Side-chain replacements in a minibinder for peptide deformylase

The target is peptide deformylase from the Parcubacteria group.

Target sequence: MTIITYPNPILRQKTSDIDVSKFGKSSLRELGKDMIKTMYKARGVGLAAPQIGENIRLAVIAKETSDRYPGEDLNLKQNIILINPYIIAHSVETDTLEEGCLSLPGVLVDVERSVWIKVRADDFRNRPYDFQARGFFARVVQHEVDHLDGVLIIDKKVL

Starting binder sequence: MDMTKEEIRQIHKAALRALENGDKEKARELVRKLFEAADNATDIDIAIELYHLAYKHSDGKFPI

Structure prediction before any mutation:
């Protein structure tokens, strides 16, 4: 799939929640896999649906976010397809790391993010579940959730 | 034409041997081959498996 770049206005829309039963479980899983392939082909570790031209609350995260970065406590076994993710809790403690974005080629920004988050998302049966994230995985989740809310790293630049 | 499961396994083993031997040039060449095969794969599950191996053996940073 083609990755949409700034300043395309779809990157600024707040996404609509997905009803998995209406969208179709198999169709949503296929879209999630296509997004994962697109993410990897672009050499990224996360991708949100607005970046591929879809105004839906869907994001994907590479399992390698747990393998290669200092401070990771997670050993992710598979890529993550986030359906309707919402950050429902976060740490007061933050860190600041450099981030890029596949929709902002050549742009690098220092971004302050919480070191720990709690996320609510839906499974492929339309059932809610919660999970916790720490370290670089938490940073990537926050980055992708920002995309789903029409927020880009250029909005979060640390001066 | 997609790489077979056996071909994938052989490149994975060769990349592991190159890294164990400190042969960074050979390891980079094998990672490049994995990326090329993944980029050209027609079966999505094969493409994703090849990307996993390429990321695992890469020494590069990947953007969010």
């Amino acid at each position: 799939m083609t990755i949409i770049t700034y300043p395309n206005p779809i990157l600024r829309q707040k996404t609509s929640d997905i009803d998995v039963s209406k969208f179709g479980k198999s169709s949503l899983r296929e879209l999630g896999k296509d997004m994962i392939k697109t993410m990897y082909k672009a050499r990224g570790v996360g991708l949100a649906a607005p970046q591929i031209g879809e105004n839906i609350r869907l994001a994907v995260i590479a399992k390698e976010t747990s393998d290669r970065y200092p401070g990771e406590d997670l050993n992710l076994k598979q890529n993550i397809i986030l359906i309707n993710p919402y950050i429902i809790a976060h740490s007061v403690e933050t860190d600041t790391l450099e981030e890029g974005c596949l929709s902002l080629p050549g742009v690098l920004v220092d971004v302050e993010r919480s070191v720990w988050i709690k996320v609510r998302a839906d499974d492929f049966r339309n059932r809610p579940y919660d999970f916790q994230a720490r370290g670089f995985f938490a940073r990537v989740v926050q980055h992708e959730v920002d995309h789903l809310d029409g927020v880009l790293i250029i909005d979060k630049k640390v001066l | 034409m997609d790489m077979t499961k056996e071909e994938i396994r052989q490149i994975h083993k060769a990349a592991l041997r190159a890294l164990e031997n400190g042969d960074k040039e050979k390891a980079r060449e094998l990672v490049r081959k994995l990326f090329e095969a993944a980029d050209n794969a027609t079966d999505i599950d094969i493409a994703i498996e090849l990307y996993h191996l390429a990321y695992k053996h890469s020494d590069g940073k990947f953007p969010i």

Every structure and outcome here is a computed prediction, and no binding was measured.

Problem: The reference, meaning the best design so far, is initially the starting binder. Its D39, in helix 2, forms a salt bridge with target R43, while loop residue S58 has no steady contact. How would D39V with S58T affect binding?

Solution: Very negatively, the prediction says. The candidate has no reliable bound position. Valine cannot pair with arginine's charge, a plausible cause, though S58T may contribute.

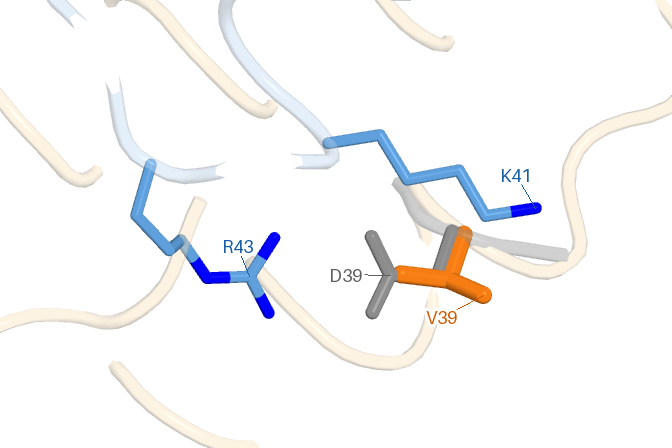
D39V laid onto the reference pose near target K41 and R43, with the old side chain gray, the new one orange and target residues blue. Each close-up shows one of several predicted models, with close polar atoms joined by dashes; some don't hold up in repeat predictions, and the text doesn't count them.

Problem: Binder Y51, in helix 3, rests against target Y40 and K41. Is the Y51E version a better binder than the reference?

Solution: No, it is predicted to be far poorer, with no convincing placement on the target. Despite the nearby lysine, this spot probably needs a broad ring more than a negative charge.

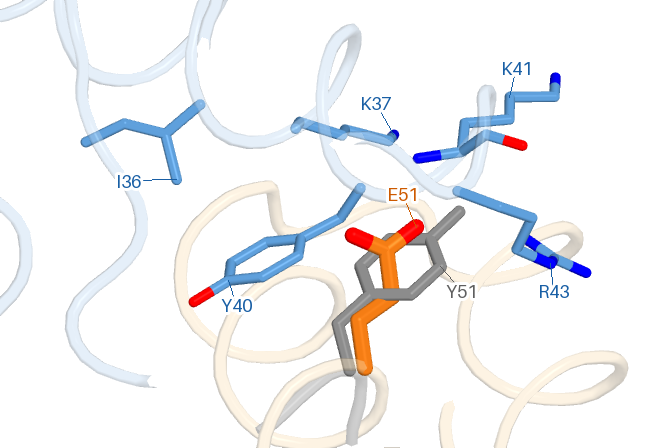
Y51E laid onto the reference pose near target Y40 and K41.

Problem: P63, in the binder's tail, lies against target R43 and G44 and makes a backbone hydrogen bond with V45. Imagine changing only this residue, by P63I. How would affinity compare?

Solution: Predicted affinity is higher, and this becomes the reference. I63 keeps the V45 bond, adds a backbone bond to R43 and nestles against target G100, C101 and L102, although binder H52 loses its hydrogen bond to target N79. Unlike proline, isoleucine has a backbone NH to donate, which together with its hydrophobic reach likely explains the gain.

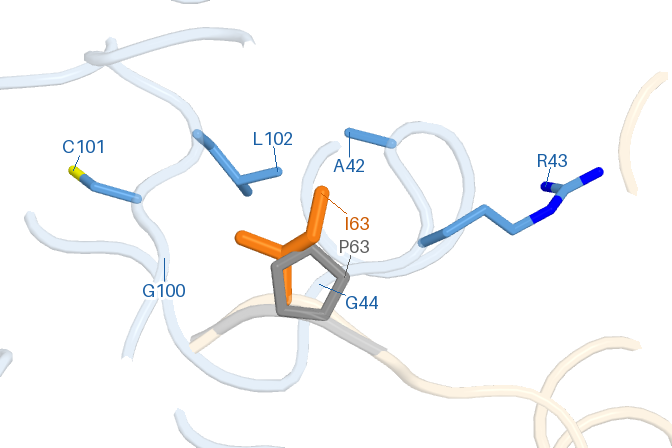
P63I with target R43, G44, G100, C101 and L102.

Problem: Binder H52, in helix 3, touches target K63 and hydrogen-bonds to E64. Loop residue G60 has no steady contact. Does H52N with G60E improve binding, or is it a liability?

Solution: It improves predicted binding, and both replacements carry forward. N52 keeps those contacts and adds a hydrogen bond to target Y40, while the E60 backbone bonds to target R68. A compact amide may suit this polar patch, but either replacement could be responsible.

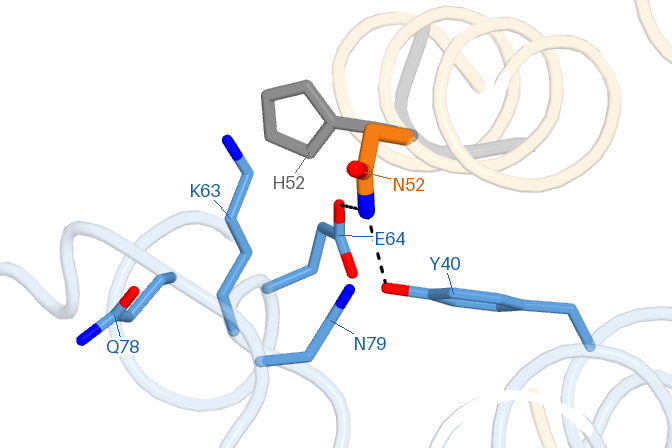
H52N with target Y40, K63 and E64.

Problem: Binder D39 still forms its salt bridge with target R43. Does D39Q gain or lose affinity?

Solution: It loses a great deal in the model. Q39 leans on target K41 instead, binder E60 takes up a salt bridge with R43, and binder I44 loses contact with target K37. As with valine earlier, the result suggests that position 39 needs its charge.

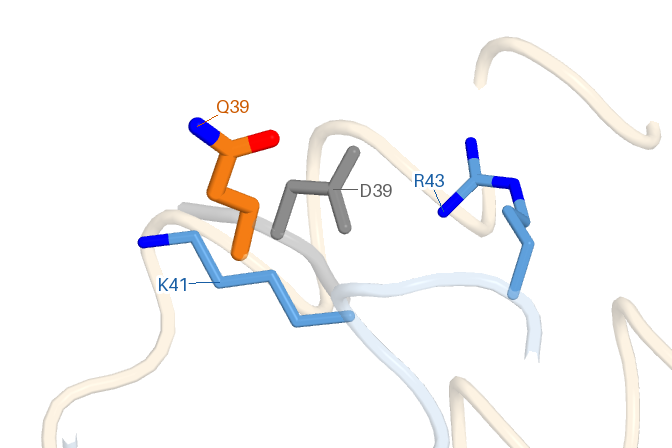
D39Q with target K41 and R43.

Problem: Binder I46, in helix 3, has no lasting contact with the target. I46V: keep or toss?

Solution: Either, since predicted binding is about the same, so the reference stands. V46 also stays clear of the target, where one carbon fewer seems to matter little.

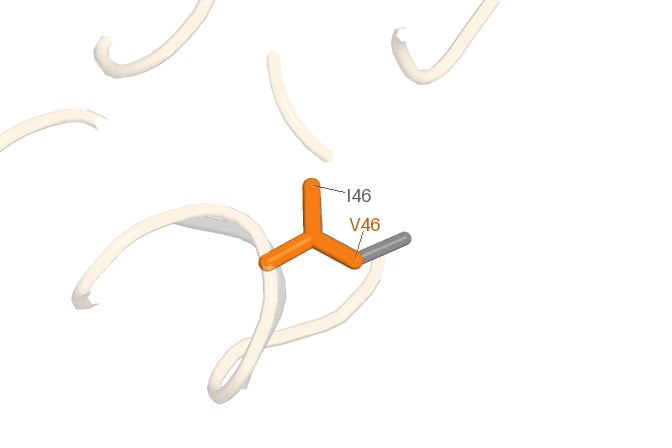
I46V, with no target residue close enough to draw.

Problem: Binder M1 sits away from the interface, and F35, in helix 2, lies against target R43. What is the impact of M1G with F35M?

Solution: Negative, most likely, going by the prediction. G1 makes no steady contact and M35 still touches R43. A flat ring may support arginine better than a flexible chain does, though the two replacements are not separated here.

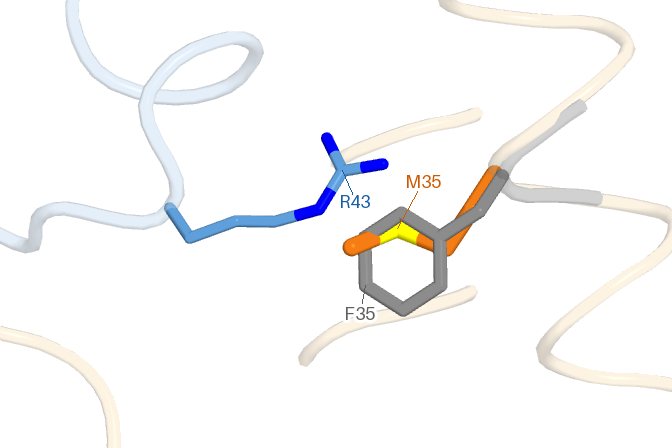
F35M with target R43.

Problem: Neither binder Q10, in helix 1, nor R32, in helix 2, steadily touches the target. Does Q10E with R32Q make a better binder?

Solution: No, it is predicted to be on par, and neither is adopted. Both new residues remain off the interface, which may be why the added negative charge makes little difference.

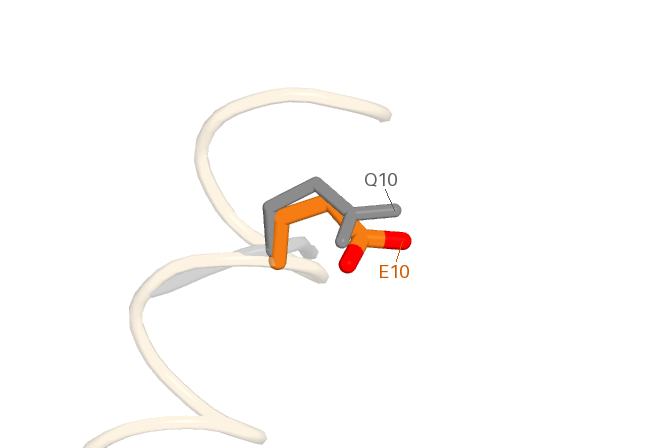
Q10E, with no target residue close enough to draw.

Problem: Now imagine Q10E with F35M, changing the binder's noncontacting Q10 and the ring that rests on target R43. How would affinity compare?

Solution: It is computed to be lower. E10 makes no steady contact, and M35 again touches R43. Both candidates containing F35M fall behind, while Q10E appeared harmless in another pairing, so losing the ring is the likely cause.

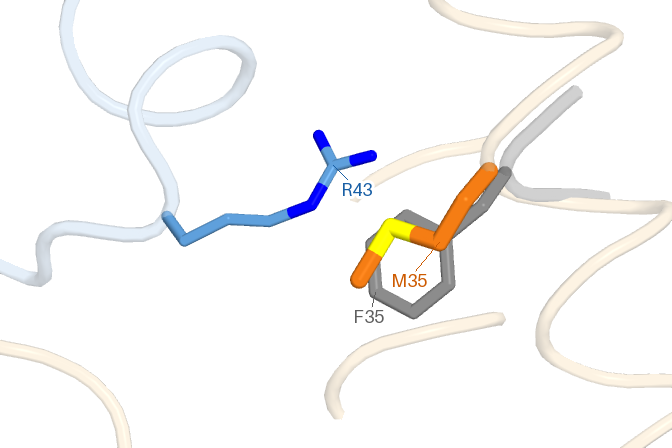
F35M beside target R43.

Problem: Binder E60 hydrogen-bonds to target R68 through its backbone. Is E60D an improvement or a liability?

Solution: Neither, as modelled, so E60 stays. D60 keeps the bond and the negative charge, suggesting that side-chain length matters little here.

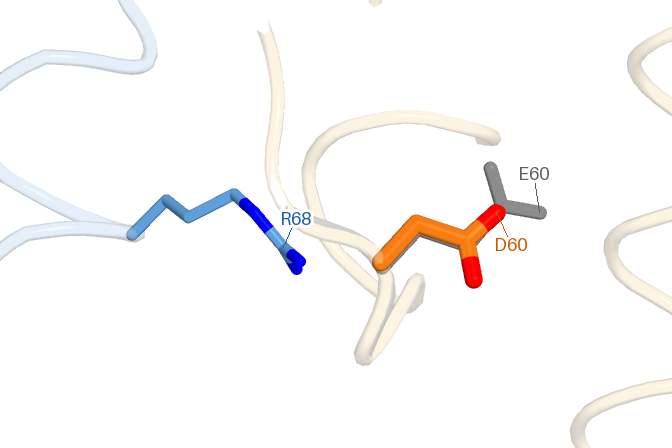
E60D with target R68.

Problem: Binder Y51 covers target Y40 and K41, and the S58 backbone now bonds to target R68. Does Y51Q with S58A gain or lose affinity?

Solution: It loses heavily in the prediction, and no dependable complex emerges. Removing the Y51 ring was damaging by itself before, so it is the main suspect, though S58A is not tested alone.

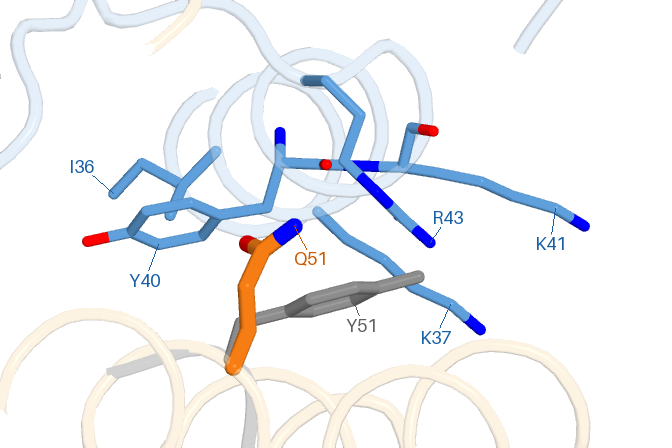
Y51Q laid onto the reference pose near target Y40 and K41.

Problem: Binder Y55, in helix 3, contacts target Y40, R43, G44 and E64, with hydrogen bonds to the G44 backbone and, through its own backbone, to R68. Terminal I64 sits among target V45, E99, F136, R139, V140 and H143. Y55H with I64H: keep or toss?

Solution: Toss, because predicted binding worsens greatly. H55 touches only Y40 and E64. H64 gains a backbone bond to target L102 but loses F136 and R139. Binder N52 gains packing against Y40 and loses its bond to E64. Histidine is probably too short at 55 and too polar for the largely hydrophobic pocket at 64, but their shares are unknown.

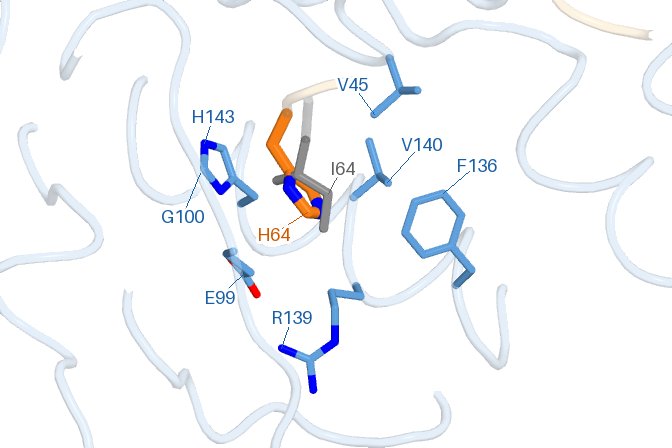
I64H with target V45, F136, R139, V140 and H143.

Problem: Binder Y51 lies on target Y40 and K41, while loop residue D59 only grazes target R68. How would Y51L with D59A affect binding?

Solution: The predicted effect is strongly negative, leaving the bound arrangement uncertain. D59A may contribute, but acidic, polar and now aliphatic replacements at 51 all accompany large losses, suggesting that hydrophobicity alone cannot stand in for tyrosine.

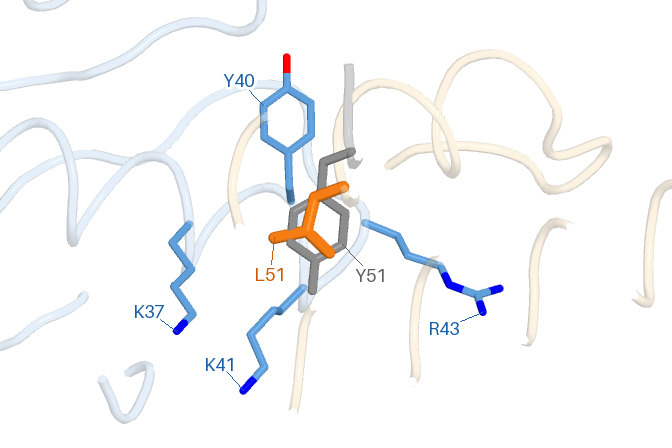
Y51L laid onto the reference pose near target Y40 and K41.

Problem: The backbone of binder E60 bonds to target R68. Is the E60R version a better binder?

Solution: No, it is predicted to be poorer. R60 loses that bond and presses against target R43, bringing two positive charges together. Repulsion is a likely reason, consistent with aspartate being tolerated.

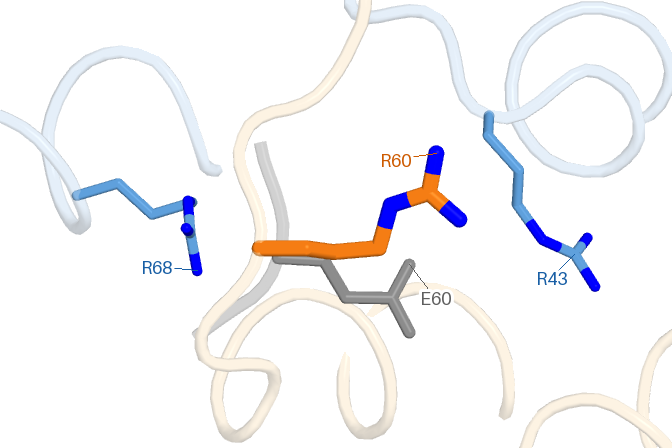
E60R with target R43 and R68.

Problem: Binder R32, in helix 2, and L53, in helix 3, both lack steady target contacts. Imagine R32Q with L53I. How would affinity compare?

Solution: Predicted affinity is higher, and both join the reference. Neither new residue steadily touches the target, so contacts do not explain the gain. R32Q made little difference alongside Q10E, which hints at L53I without isolating it.

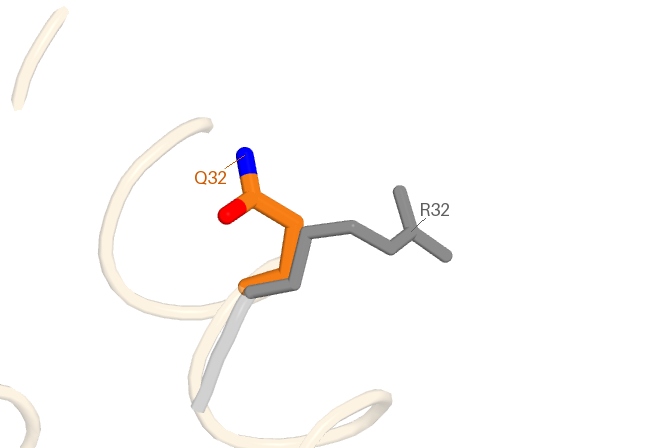
R32Q, with no target residue close enough to draw.

Problem: In helix 3, binder D45 forms a salt bridge with target K33. Y55 bonds to the backbones of target Y40 and G44 and lies against Y40, R43 and E64. Does D45Y with Y55D help or hurt?

Solution: It hurts predicted binding severely, and no credible pose is found. The pair removes a salt bridge and a well-connected ring, and could put an acid near target E64. Any of these might account for the loss.

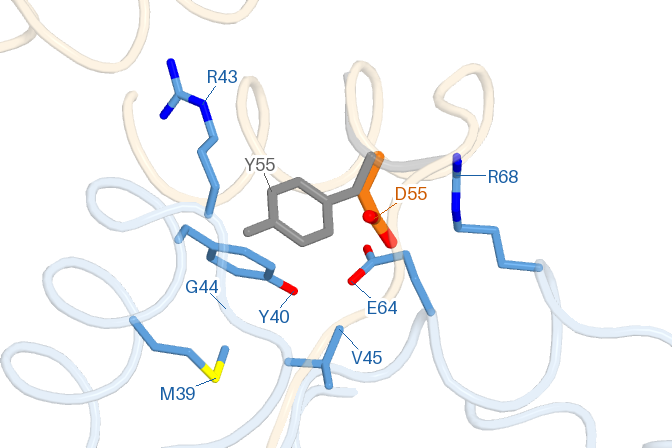
Y55D laid onto the reference pose near target Y40, R43, G44 and E64.

The best design carries R32Q, H52N, L53I, G60E and P63I. It is predicted to bind far better than the start, with a confidently modelled interface.

Final binder sequence: MDMTKEEIRQIHKAALRALENGDKEKARELVQKLFEAADNATDIDIAIELYNIAYKHSDEKFII

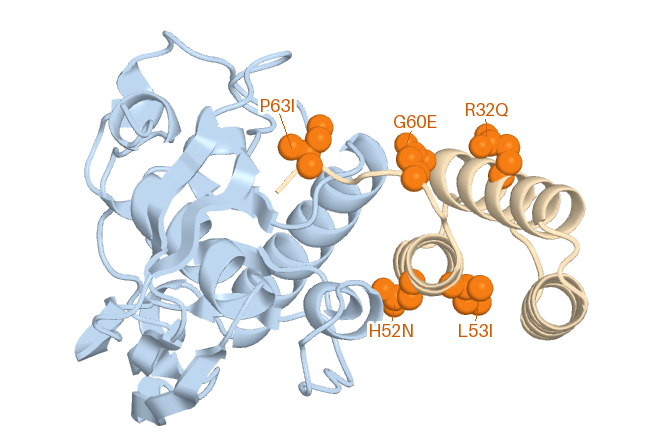
The final complex, with the target pale blue, the binder pale orange and side chains that differ from the start as orange spheres.

The predictions favor a binder that surrounds target R43 with an acid at 39 and, probably, an aromatic ring at 35. They favor tyrosine at 51, against target Y40 and K41, and at 55, reaching the G44 backbone, though 55 was only changed in pairs. In the tail, they favor isoleucine at 63, with backbone bonds to target R43 and V45 and a side chain against G100 to L102, and probably a hydrophobic residue at 64 near target V45, F136 and V140.

Asparagine fits at 52 beside target Y40 and E64, and either acid serves at 60 near target R68. Binder I44, A47 and I48 pack along the target helix from K33 to K37 and D45 pairs with K33, though none was varied alone. The predictions argue against neutralizing position 39, removing the interface tyrosines or placing a positive charge at 60 beside target R43.